# Substitutions in a minibinder against a Comamonadaceae addiction module component

The target is an addiction module component from Comamonadaceae.

Target sequence: MTTTLRYLDFDYSEDTEDHGTFDAMASTPPERTPEVEAEIALVLAWAEATFPGARGALDEGAMWDCDVQRTREENPRLDTLTLSLSGTADFCAALRERFGLD

Starting binder sequence: SEEEKLKERLEIIRELQLEMMYMFHRAMQVADPELAEKLKAIYEEFREVAKQGEEKTIAELLRLMKEFKEAIANN

All structures and binding changes described here are computational predictions, not laboratory measurements.

## Step 1: L61A

L61A shortens a leucine in the binder's third helix that has no consistent contact with the target. The variant's predicted affinity matches that of the baseline, meaning the best design so far, here the starting sequence. A61 makes no consistent contact either. Binder M21 loses its packing against target D11, apparently at little cost. The baseline keeps L61.

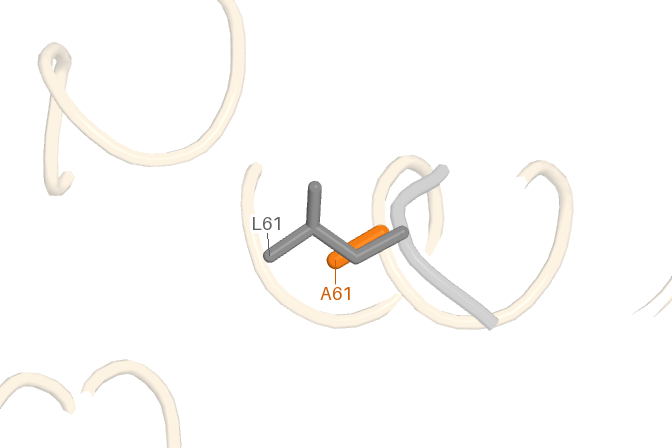
L61A is shown with the old side chain in gray and the new one in orange; target residues, blue in close-ups, are too distant to appear here. Only one of the repeated predictions is pictured each time, with dashes for its possible hydrogen bonds; the discussion ignores those that don't recur across predictions.

## Step 2: R26K

Binder R26, in the first helix, lies against target E73 and L78 and forms a salt bridge with E73. The predicted outcome of R26K is no real change in binding. Lysine gives up L78 but preserves the packing and salt bridge with E73, which suggests that either positive side chain can serve here. R26 stays.

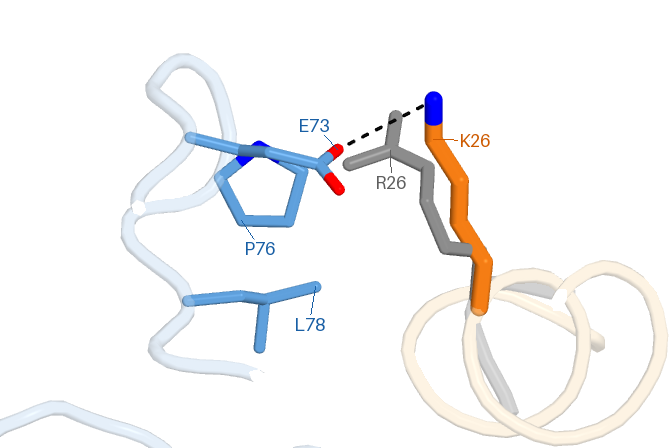
R26K is shown with target E73, P76 and L78.

## Step 3: R14Q

In the first helix, binder R14 rests against target S13 and T21 and forms a salt bridge with D23. Variant R14Q is predicted to be strongly affinity-lowering. The binder can no longer be placed reliably on the target, so its new contacts are unknown. Glutamine is shorter and neutral, making loss of the charge pair a plausible cause. R14 is retained.

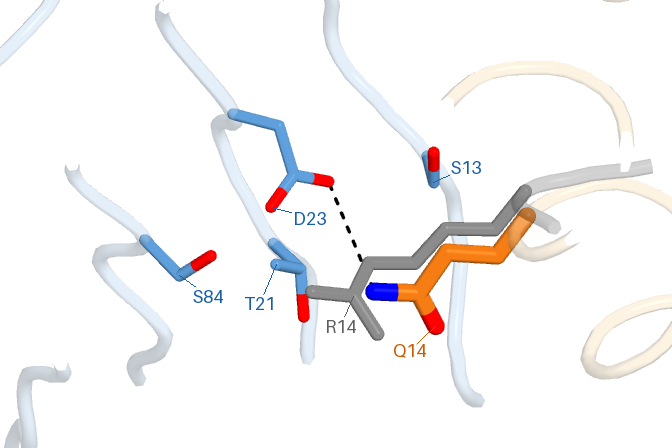
R14Q is shown with target S13, T21, D23 and S84.

## Step 4: M21L

Binder M21 extends from the first helix across target strand residues D11, D23, A24 and M25. In the M21L variant, the modelled association is much weaker than in the baseline. No dependable bound arrangement emerges. Both side chains are hydrophobic, but branched leucine may be unable to follow a surface that flexible, unbranched methionine fits. M21 stays.

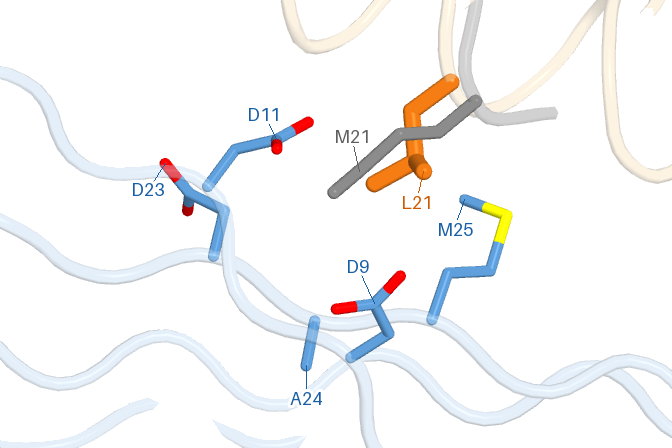
M21L is shown with target D9, D11, D23, A24 and M25.

## Step 5: Q17R

Binder Q17, also in the first helix, forms a hydrogen bond with target S13. Q17R merits a look because it improves predicted binding. Arginine makes a salt bridge with target D11 and a hydrogen bond to the backbone of Y12. Its long reach and hydrogen-bond donors probably suit this acidic stretch of strand. Q17R enters the baseline.

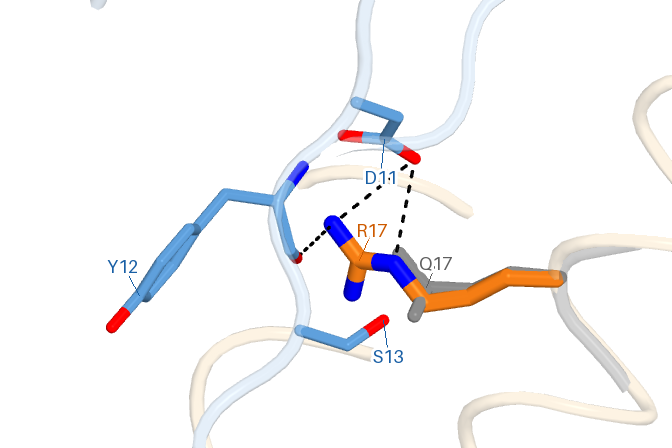
Q17R is shown with target D11, Y12 and S13.

## Step 6: R47Q

From the second helix, binder R47 forms salt bridges with target D9 and D11, leans against D11 and donates a hydrogen bond to the F10 backbone. With R47Q, computed affinity decreases relative to the baseline. Glutamine only grazes target D11. Elsewhere, binder R14 loses contact with target S13, and binder M21 with target D23. The arginine's charge pairs may therefore help seat the first helix as well. R47 is retained.

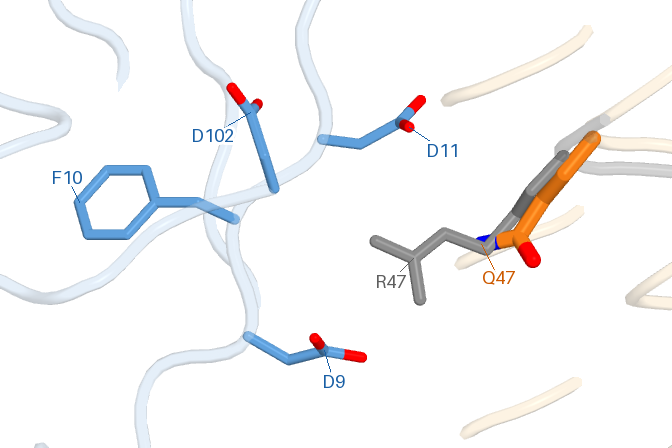
R47Q is shown with target D9, F10, D11 and D102.

## Step 7: L18R

Binder L18 sits in the first helix against target D23. The outcome of L18R is a large loss of predicted binding. Arginine keeps that contact and even adds a salt bridge with D23, while binder R47 loses its hydrogen bond to the target F10 backbone. These contacts do not readily explain so large a loss. One possibility is that the new charge crowds binder R14, which already pairs with the same aspartate. L18 stays.

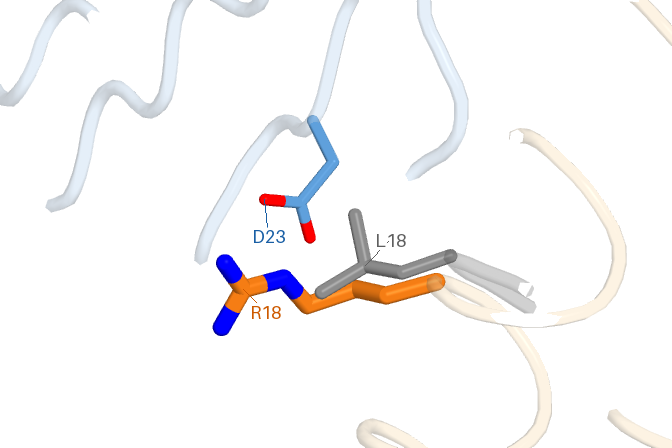
L18R is shown with target D23.

## Step 8: R14W

R14W puts an aromatic ring in place of the binder arginine that contacts target S13 and T21 and pairs with D23. The prediction classes this variant as strongly affinity-lowering. As with glutamine, the complex is too uncertain for contacts to be read. Neither a polar amide nor a large ring replaces arginine, so its charge and reach are likely to matter. The baseline keeps R14.

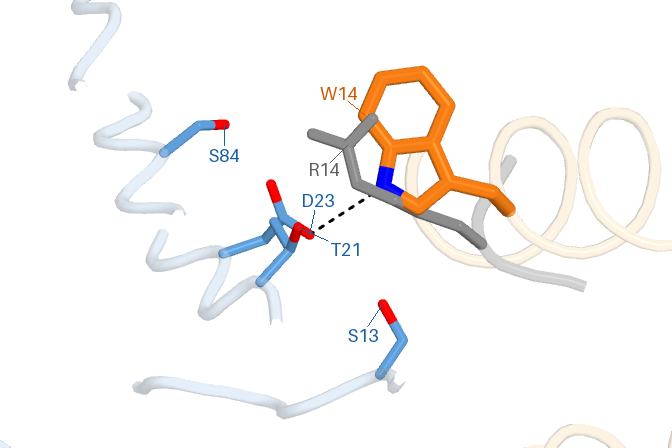
R14W is shown with target S13, T21, D23 and S84.

## Step 9: L18E

L18E introduces a carboxylate where the binder's leucine meets target D23. In this variant, binding is expected to be far weaker than in the baseline. The binder finds no reliable position on the target. Repulsion from D23 may contribute, but since arginine also fares poorly, the broader inference is that this site disfavors charge of either sign. L18 is retained.

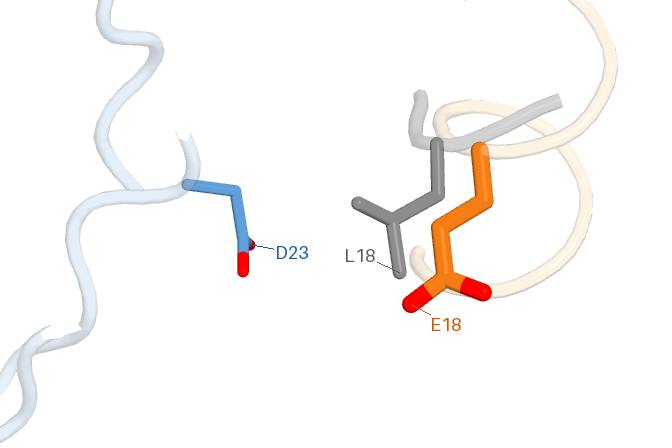
L18E is shown with target D23.

## Step 10: Y43R

Binder Y43, in the second helix, makes only glancing contact with target D9. Y43R is instructive because it leaves predicted binding about where it was. Arginine forms salt bridges with target D9 and D11. Binder R14 also gains a hydrogen bond to target S84, while binder Y22 loses contact with target T80. The new charge pairs may add little because binder R47 already engages both aspartates. Y43 stays.

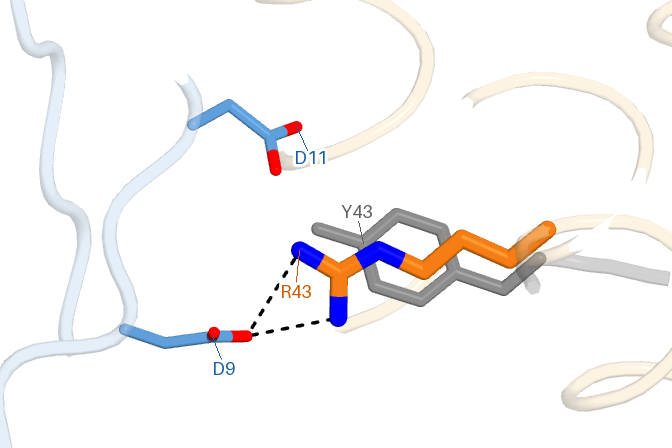
Y43R is shown with target D9 and D11.

## Step 11: R17F

Binder R17 pairs with target D11 and donates a hydrogen bond to the Y12 backbone. With R17F, predicted affinity falls far below the baseline. Phenylalanine lies against target D11 but makes neither polar interaction, and a new hydrogen bond from binder Y43 to D11 does not compensate. The likely problem is a ring that covers a carboxylate without offering it a hydrogen bond. R17 is retained.

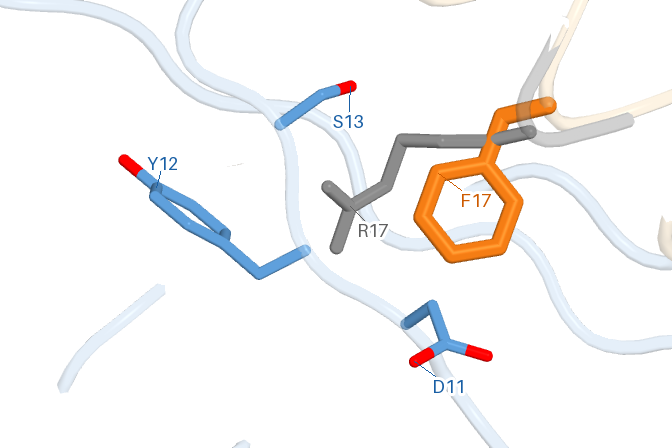
R17F is shown with target D11, Y12 and S13.

## Step 12: M21L

M21L is now made in the baseline carrying Q17R, where binder M21 contacts target D23, A24 and M25. The computed outcome is a large loss of binding. This time the contacts can be read: leucine retains target M25 but loses D23 and A24. This supports the inference that methionine's shape matters beyond its hydrophobicity. M21 stays.

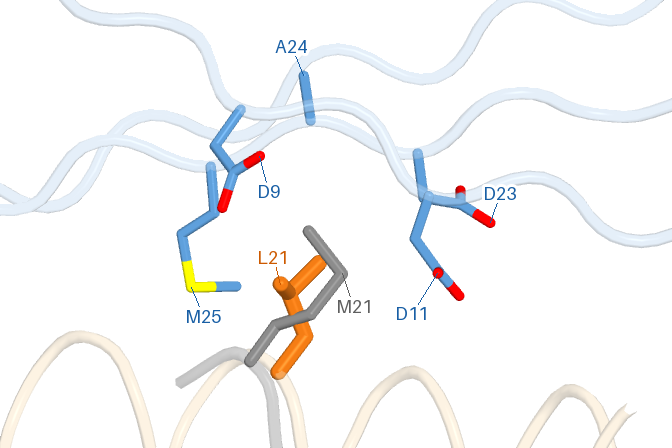
M21L is shown with target D9, D11, D23, A24 and M25.

## Step 13: Q29N

Late in the first helix, binder Q29 forms a hydrogen bond to the backbone of target S27 and rests against S27 and L78. Variant Q29N is predicted to be affinity-enhancing. Asparagine preserves the hydrogen bond and the L78 contact, but gives up the packing against S27. No added contact explains the gain; perhaps the shorter side chain sacrifices less freedom to make the same bond. Q29N joins Q17R in the baseline.

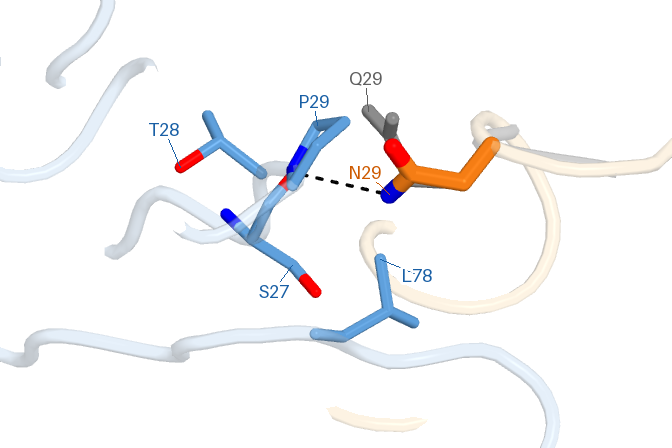
Q29N is shown with target S27, T28, P29 and L78.

## Step 14: H25V

Binder H25, one helical turn from N29, contacts target D9 and M25. In the H25V variant, the modelled association is stronger than in the baseline. Valine keeps target M25 and exchanges D9 for S27. A compact hydrophobic side chain plausibly fits beside the target's methionine better than the larger, polar imidazole does. H25V is carried forward.

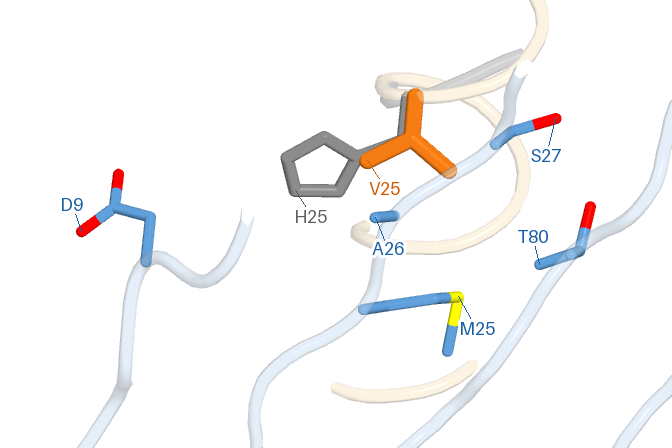
H25V is shown with target D9, M25, A26, S27 and T80.

## Step 15: R17W

In the current baseline, binder R17 forms hydrogen bonds with target S13 and the Y12 backbone. R17W deserves attention because predicted binding hardly moves. Tryptophan lies against target D11 and forms a hydrogen bond to it, and binder Y43 also gains a bond to D11. Meanwhile, binder M21 loses contact with target A24, and binder R47 loses its bond to the target F10 backbone.

Unlike phenylalanine, tryptophan has a ring NH to donate, which may explain why it is tolerated, although the two are tested in different baselines. Positive charge appears dispensable here in this setting. R17 stays.

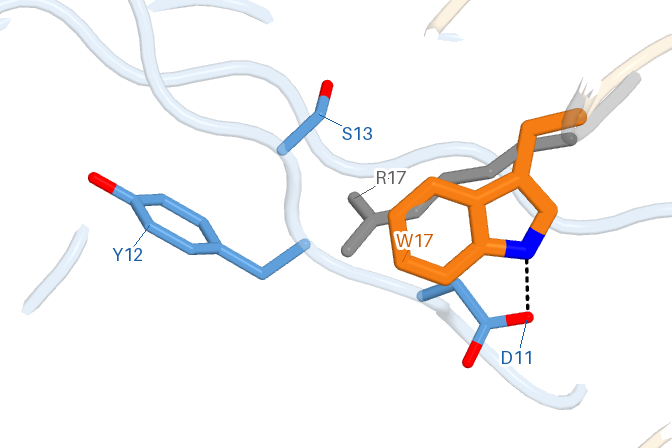
R17W is shown with target D11, Y12 and S13.

## Step 16: K7H

Binder K7, early in the first helix, brushes target loop residues T16 and E17. With K7H, computed affinity is about level with the baseline. Histidine makes similarly faint contact with target D15 and T16, suggesting a peripheral position where neither side chain contributes much. K7 is retained.

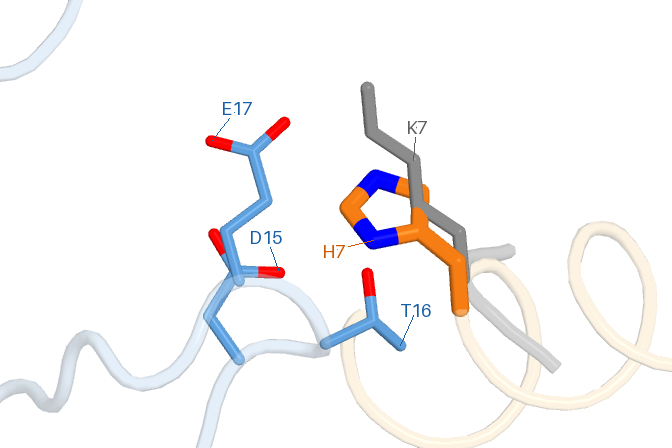
K7H is shown with target D15, T16 and E17.

## Step 17: L18Y

L18Y places a larger, uncharged side chain where binder L18 contacts target D23. The predicted outcome is a loss of binding. Tyrosine reaches target M25 and T82 as well as D23, but binder Y22 loses its hydrogen bond to target E73, and binder R26 loses its packing against that glutamate. The ring seems to win contacts at the expense of others along the helix. L18 stays.

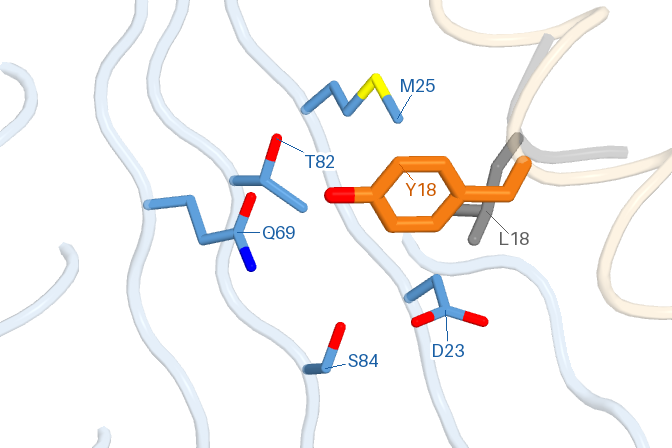
L18Y is shown with target D23, M25, Q69, T82 and S84.

## The Q17R/H25V/Q29N design

The best design overall carries Q17R/H25V/Q29N. Its predicted binding is far better than that of the starting design, and its interface is modelled with confidence.

Final binder sequence: SEEEKLKERLEIIRELRLEMMYMFVRAMNVADPELAEKLKAIYEEFREVAKQGEEKTIAELLRLMKEFKEAIANN

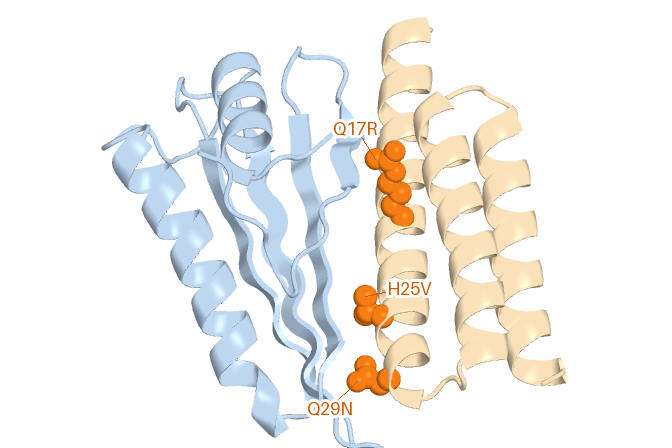
The whole final complex is shown with the target in pale blue, the binder in pale orange and the Q17R/H25V/Q29N side chains as orange spheres.

## What this target wants from a binder

The predictions favor a helix laid across the target's strands, with positive side chains meeting its acidic residues. Binder R14 pairs with target D23, and binder R47 reaches from the second helix to target D9 and D11. Target E73 accepts arginine or lysine at binder position 26, alongside a hydrogen bond from binder Y22. Binder position 17 favors a large hydrogen-bond donor facing target D11 to S13, with arginine and tryptophan performing comparably.

Around target D23 to S27, the predictions favor closely fitted binder side chains: leucine at 18, flexible methionine at 21, compact valine at 25, and asparagine at 29 to bond with the target backbone. Binder positions 7, 43 and 61 tolerate the substitutions tried, without clear benefit.

The predictions argue against neutralizing binder R14 or R47, replacing M21 with leucine, placing phenylalanine at 17, or introducing charge or a bulky ring at 18. They do not reward an extra salt bridge or a broader contact for its own sake, particularly when existing interactions are lost in exchange.